The binder covers a largely helical surface of a DUF4180 domain-containing protein from Bacteroidota, where exposed leucines and phenylalanines lie among polar and charged side chains. Every structure and every effect on binding described here was inferred by computation, and none was observed experimentally.

Target sequence: MEFIEHKTKNGLVVEVKTDLVLKELQDFIDILGNAYYLGANGIVVQSQDLHNDFFELKTKLAGEILQKFSNYRQKLAIIGNYDNIESKSLNDFIRESNKFGNILFVSCLEDAFVSLQ

Starting minibinder, 69 residues: GLDFVDEAAARIARFDVPDVKALLERVRRAKARVEANPGGPDADRDRDRLADLFFRALAREAELQDQEQ

This is the structural model for those sequences.
Amino acid sequence: MEFIEHKTKNGLVVEVKTDLVLKELQDFIDILGNAYYLGANGIVVQSQDLHNDFFELKTKLAGEILQKFSNYRQKLAIIGNYDNIESKSLNDFIRESNKFGNILFVSCLEDAFVSLQ
Amino acid sequence: GLDFVDEAAARIARFDVPDVKALLERVRRAKARVEANPGGPDADRDRDRLADLFFRALAREAELQDQEQ
Repeated sequence: MEFIEHKTKNGLVVEVKTDLVLKELQDFIDILGNAYYLGANGIVVQSQDLHNDFFELKTKLAGEILQKFSNYRQKLAIIGNYDNIESKSLNDFIRESNKFGNILFVSCLEDAFVSLQ
Repeated sequence: GLDFVDEAAARIARFDVPDVKALLERVRRAKARVEANPGGPDADRDRDRLADLFFRALAREAELQDQEQ
């Protein structure tokens, strides 16, 4: 797992590069710890690196991650393609999460930098 | 205040769609107030409780959408 640092107007944003699937809460706790050590003001991951359980609201994985990021005063941006989601509940989750402002669903790295401000 | 958080959490299994939408709006407003005073003595706890309630509200809405049949 590699942490790429981006200096932005709002401070340091850390992009996570991994060839492993981010499957469970401990993976995000580890990311939060490394980001804290680096002094990050935001964290970016790729949606393709997330286990499908994150997008299945019944698993509660997204909720646990949200709570940990809130505890660490940290924001997460997830880069992905959200244009063709058929599930109403998942579309609502993405929309409401973007309004809440802690877990942000964005389409590219540049949009992540803007949204993490 | 955050007095509503414990009551909503205790009742959320009985919320219908309008109740969930009202709760999401109330949670969003409460989060804005907490973030306006980020150094407050309860700020970390309040952020945690609001994040938990936010997700529980969305999970409840998803359950209700599954029951629309």

The starting design met the target mainly through its third helix, with additional contacts from its second. It served as the initial running best, and each mutant was built on the running best and compared with it. Mutated positions always belong to the binder.

The first mutant combined V27->I in helix 2 with L58->K in helix 3. The valine had rested on target F100, and the leucine on target F93 and E96. The pair was predicted to destabilize the complex severely, and no reliable binding mode emerged. A charge beside an aromatic ring was a plausible cause, although the two mutations could not be separated.

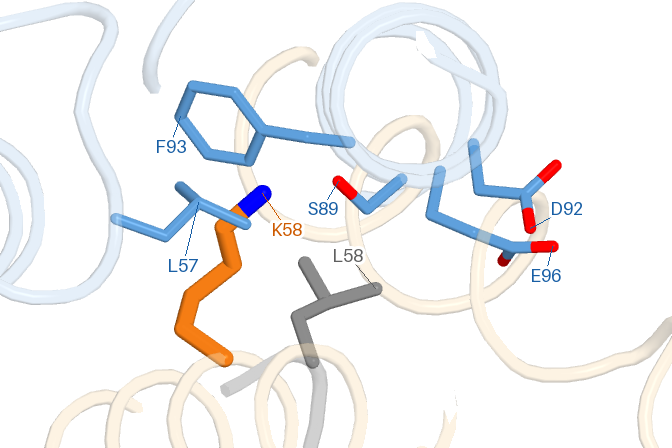
L58->K near target F93 and E96, with the old side chain in gray, the new one in orange and target residues in blue. Only one of the repeated predictions is pictured each time, with dashes for its possible hydrogen bonds; the text goes by what most predictions agree on, which may be fewer bonds.

D48->H and D52->E came together in helix 3, where D48 had hydrogen-bonded to target Q67 and N71, and D52 had only grazed Q67. The result was a predicted loss. Both new side chains lay against Q67, but the histidine kept only the bond to N71, and binder R47 lost its backbone bond to target S70. The added packing perhaps failed to repay those bonds.

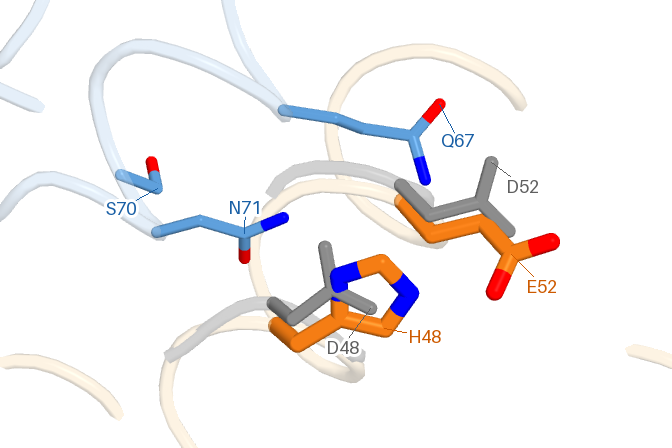
D48->H and D52->E with target Q67, S70 and N71.

A51->V and A62->Q enlarged two alanines in helix 3. The first had sat against target L66, while the second scarcely reached target L57 and S89. This mutant was predicted to stabilize the complex and became the running best. V51 contacted target L66, Q67, S70 and F100, and Q62 lay against L57 and S89 while hydrogen-bonding to the backbone of target F55 and L57. Both probably filled spare room, outweighing hydrogen bonds lost at binder R47 and D48, though neither could be credited alone.

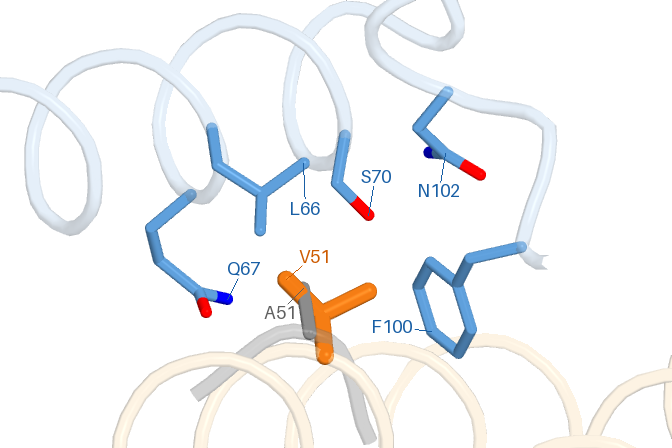
A51->V with target L66, Q67, S70 and F100.

F54->K replaced a ring in the middle of helix 3 that had nestled among target L66, E96, S97 and F100. The substitution was predicted to be highly deleterious, and the binder could not be placed with confidence. Even with E96 nearby, a flexible, charged chain was probably a poor replacement for a broad nonpolar face.

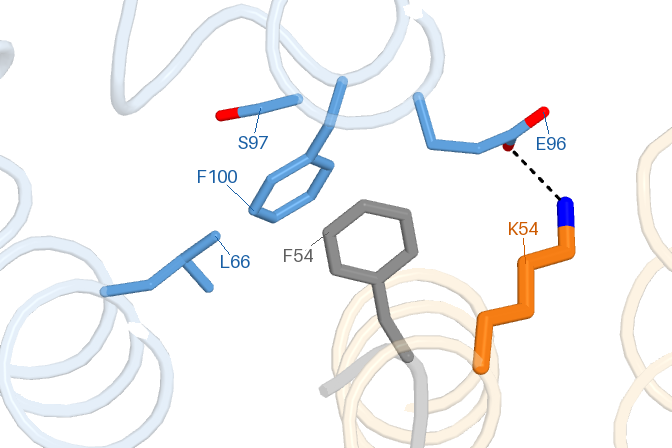
F54->K with target L66, E96, S97 and F100.

L58->K was then paired with Q62->A. The leucine had touched target F93 and E96, and the glutamine had bonded to the target backbone at F55 and L57. A large predicted loss followed. The new lysine formed a salt bridge with E96 but left F93, and the alanine touched target K58 without making those bonds. The binder shifted, with its F4 coming in as its L24 and V27 let go. One salt bridge apparently could not compensate for this rearrangement.

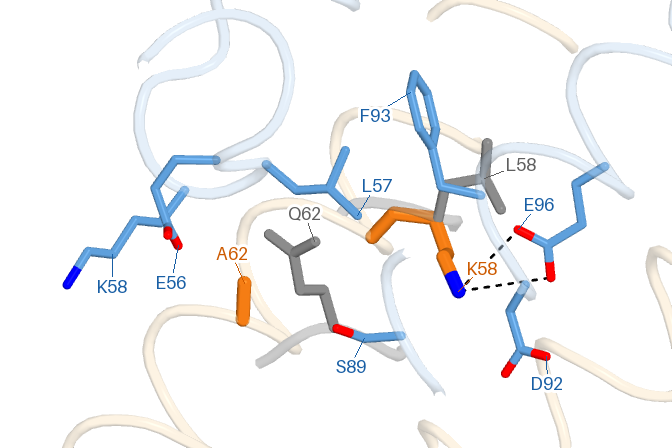
L58->K and Q62->A with target L57, K58, F93 and E96.

A59->D and D66->F altered two helix 3 residues that had only brushed the target, at L57 and S89 respectively. Together they were predicted to be very harmful, leaving no dependable model of the complex. A carboxylate next to L57 may have been costly, but such sparse original contacts did not explain the result.

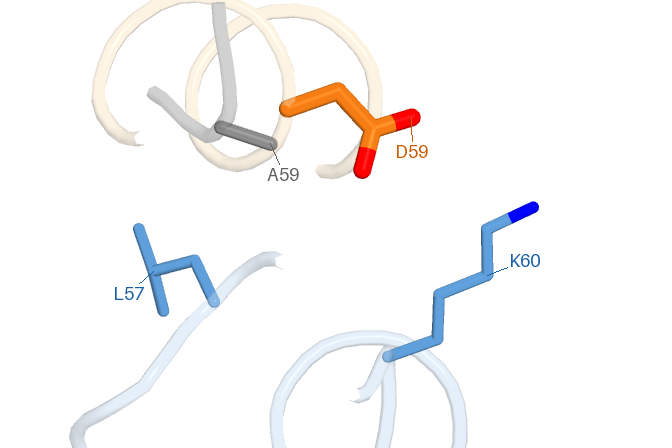
A59->D near target L57 and K60.

The next mutant carried L50->I and Q65->R. L50 had been just within reach of target F100, while Q65 had lain against target K88 and S89, hydrogen-bonding to the S89 backbone and to D92. This brought a predicted gain, and both mutations entered the running best. I50 settled onto F100, and R65 formed a salt bridge with D92, though close to the positive K88. Either the closer nonpolar fit or the ion pair could have been responsible.

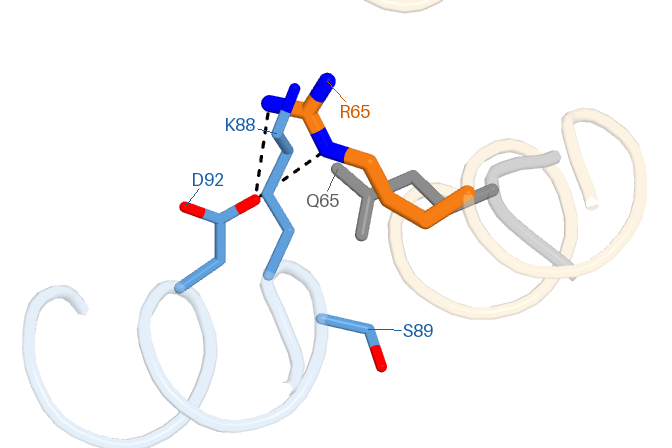
Q65->R with target K88, S89 and D92.

L58->F put an aromatic ring where leucine had met target F93 and E96. On its own it was predicted to destabilize the complex greatly. The ring kept both partners and added target D92, but binder L24 and V27 lost their hold on target E96 and F100. The extra bulk seemed to lever helix 2 away, so a local improvement in packing came at a cost elsewhere.

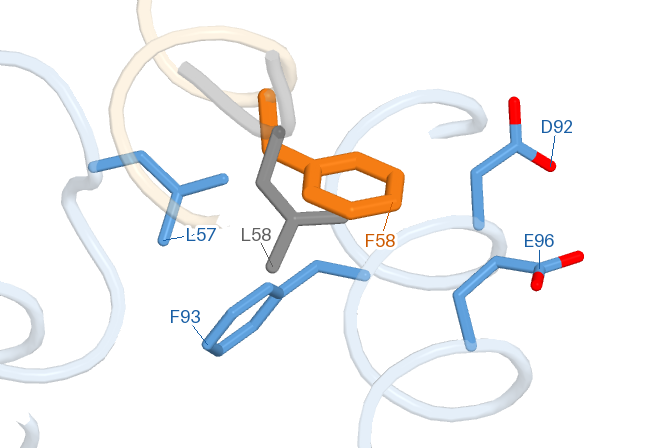
L58->F with target D92, F93 and E96.

R65->E reversed the charge of the residue that had paired with target D92 and sat near target K88. The reversal was predicted to be beneficial, and this mutant took over as the running best. E65 hydrogen-bonded to target S87 and S89 and to the backbone of K88 and S89, while binder K21 picked up a salt bridge to D92. These target residues lie where a loop enters a helix, and the free backbone NH groups typical of such a spot probably suited a carboxylate. The repulsion with K88 was also gone.

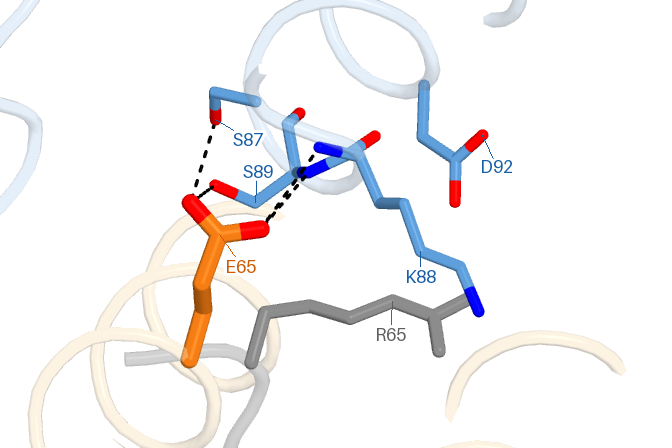
R65->E with target S87, K88, S89 and D92.

I50->Q exchanged the isoleucine resting on target F100 for a polar residue. The predicted loss was large, with no convincing docked arrangement. An amide against that ring would likely have surrendered hydrogen bonds to water without finding replacements.

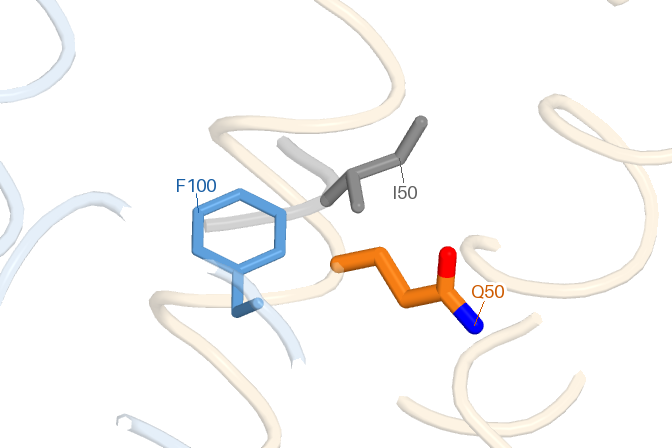
I50->Q with target F100.

F54->L and A59->G trimmed the ring lying among target L66, E96, S97 and F100 and the methyl group skimming target L57. The combination was predicted to be strongly deleterious, and the binder's position became uncertain. Leucine may have underfilled the site, or glycine may have loosened the helix.

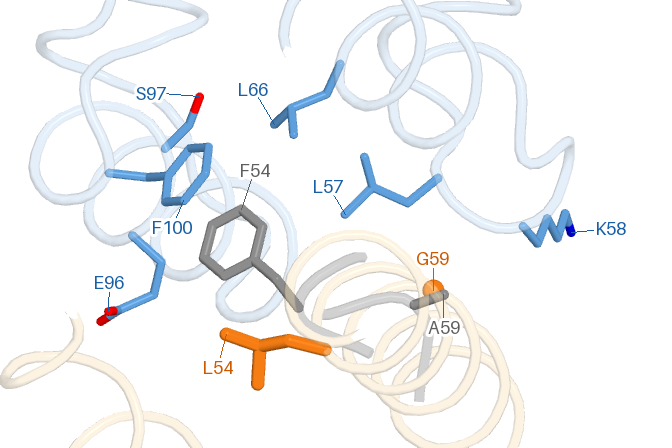
F54->L and A59->G with target L57, L66, E96 and F100.

R47->E and E61->Y changed two helix 3 residues that each faced a like charge, R47 against target R73 and E61 against target D92, with S89 alongside. The mutant was predicted to be very harmful. E47 did form a salt bridge with R73 and a hydrogen bond to target S70, and Y61 bonded to D92. However, the binder lost its K21 salt bridge and the contact of its V27 with target F100, which may have mattered more than the relieved repulsions.

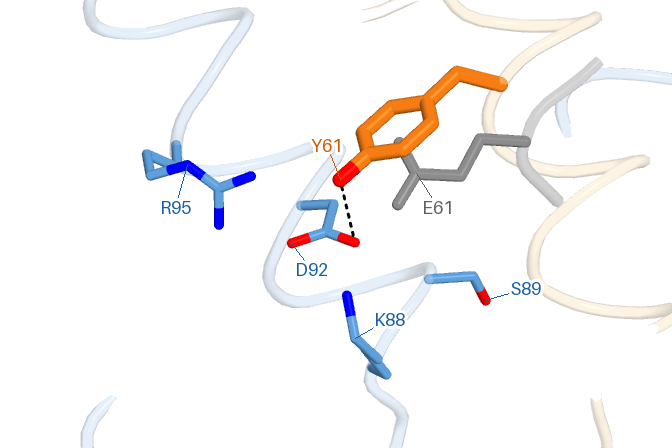
E61->Y with target S89 and D92.

In F55->M and E65->S, the outgoing residues were a ring lying across target L57, K60, A62 and G63 and the glutamate bonded to target S87 through S89. A steep predicted loss resulted, without a trustworthy structure. Methionine lacks the flat ring and serine lacks the reach and charge, so either might have been at fault.

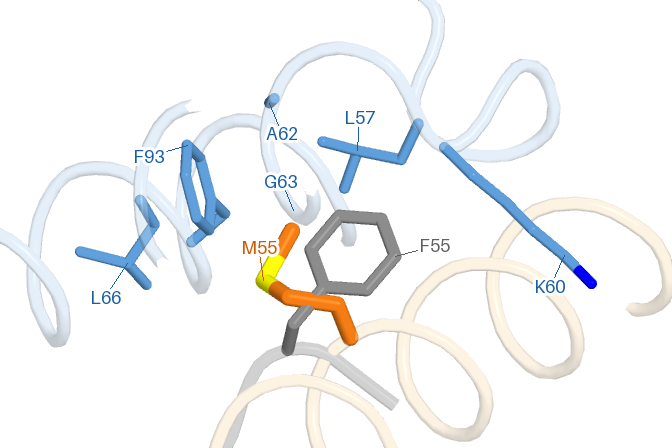
F55->M with target L57, K60, A62 and G63.

K31->R kept the charge at a helix 2 position where lysine had leaned on target F100 and hydrogen-bonded to its backbone and to target N102. This was predicted to destabilize the complex substantially. The arginine made no persistent contact, and binder K21 and V27 also lost their grip. The site probably favored lysine's compact tip over the wider guanidinium group.

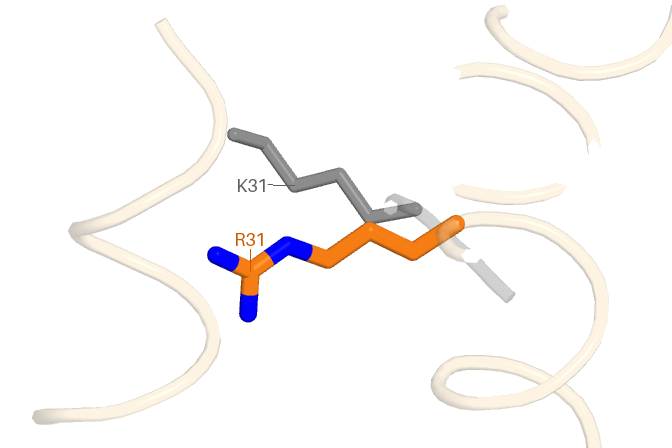
K31->R, with no target residue near enough to be drawn.

A59->G, now by itself, removed the methyl group that had lightly touched target L57. It too was predicted to be highly deleterious, with no credible binding mode. So slight a contact hardly explained this, and alanine may chiefly have steadied helix 3. Since glycine alone sufficed, the earlier double mutant could not establish the cost of F54->L.

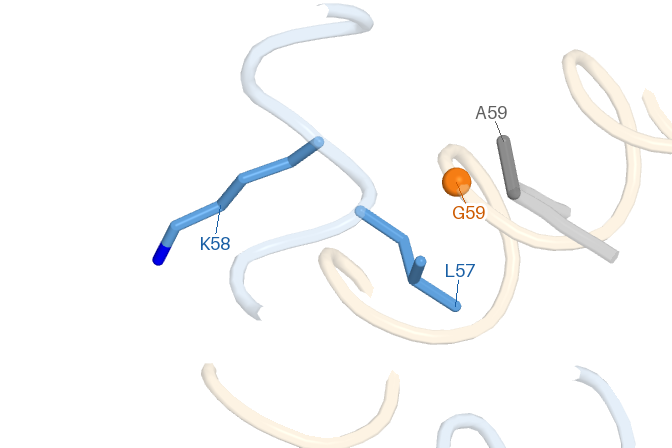
A59->G with target L57 and K58.

R47->P and F55->Y replaced the arginine beside target R73 and the ring over target L57, K60, A62 and G63. The two gave a large predicted loss and no well-defined complex. Proline could have disrupted helix 3, or the added hydroxyl could have crowded a shallow site.

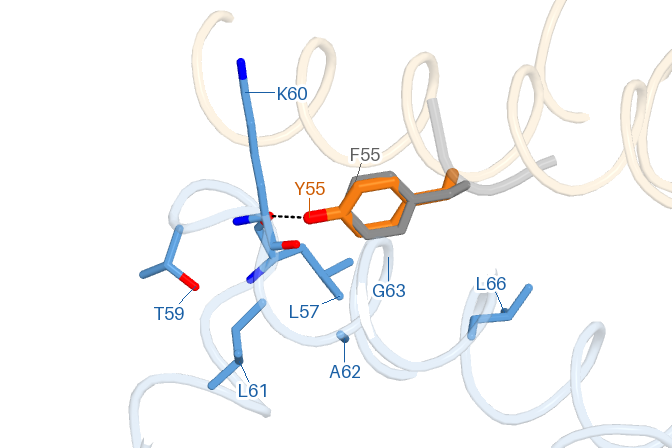
F55->Y with target L57, K60, A62 and G63.

K21->W and Q62->L substituted nonpolar residues for the helix 2 lysine paired with target D92 and the glutamine bonded to the backbone of target F55 and L57. This was predicted to be very harmful, and no reliable placement was found. Neither replacement could reproduce the original polar interaction, which offered a likely reason without singling one out.

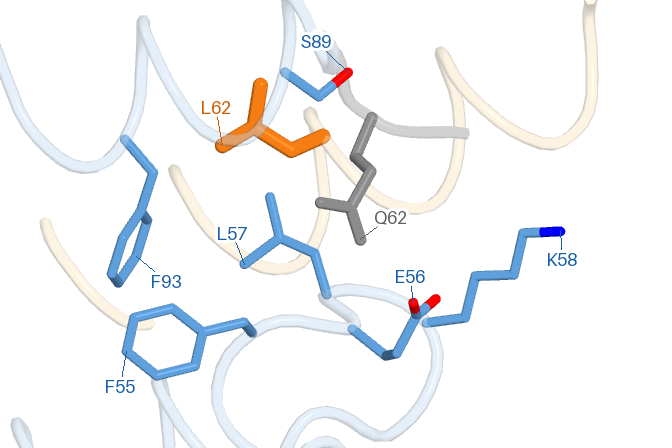
Q62->L with target F55, L57 and S89.

The best design overall was therefore the one reached with R65->E. It differed from the start by L50->I, A51->V, A62->Q and Q65->E, and had a confidently modelled interface with a large predicted gain.

Final sequence: GLDFVDEAAARIARFDVPDVKALLERVRRAKARVEANPGGPDADRDRDRIVDLFFRALAREQELEDQEQ

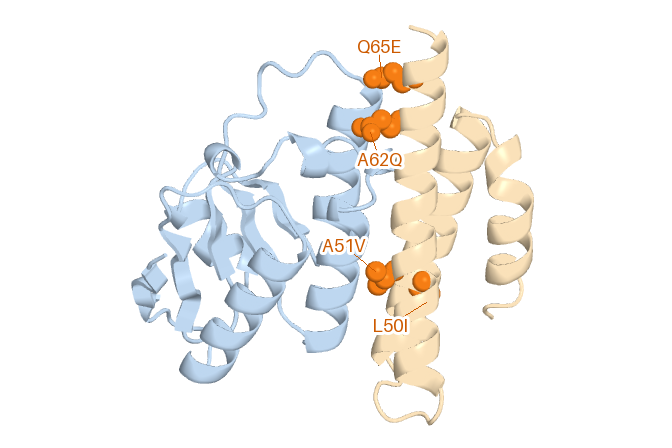
The final complex, with the target in pale blue, the binder in pale orange and side chains that differ from the start as orange spheres.

Against this target, the predictions favored a closely fitted nonpolar core on helix 3. Binder I50, V51 and F54 covered the patch formed by target L66 and F100, binder F55 lay over target L57 and G63, and a leucine at 58 met target F93. Around that core they favored precise polar contacts: lysine at 31 for target F100 and N102, glutamate at 65 for target S87 through S89 and, on evidence from paired mutations only, glutamine at 62 for the target backbone and aspartate at 48 beside target Q67. They disfavored polar or charged side chains in the core, extra bulk at 58, arginine at 31 and glycine at 59. New contacts, even salt bridges, were predicted to be a poor trade whenever binder V27 lost its seat on target F100.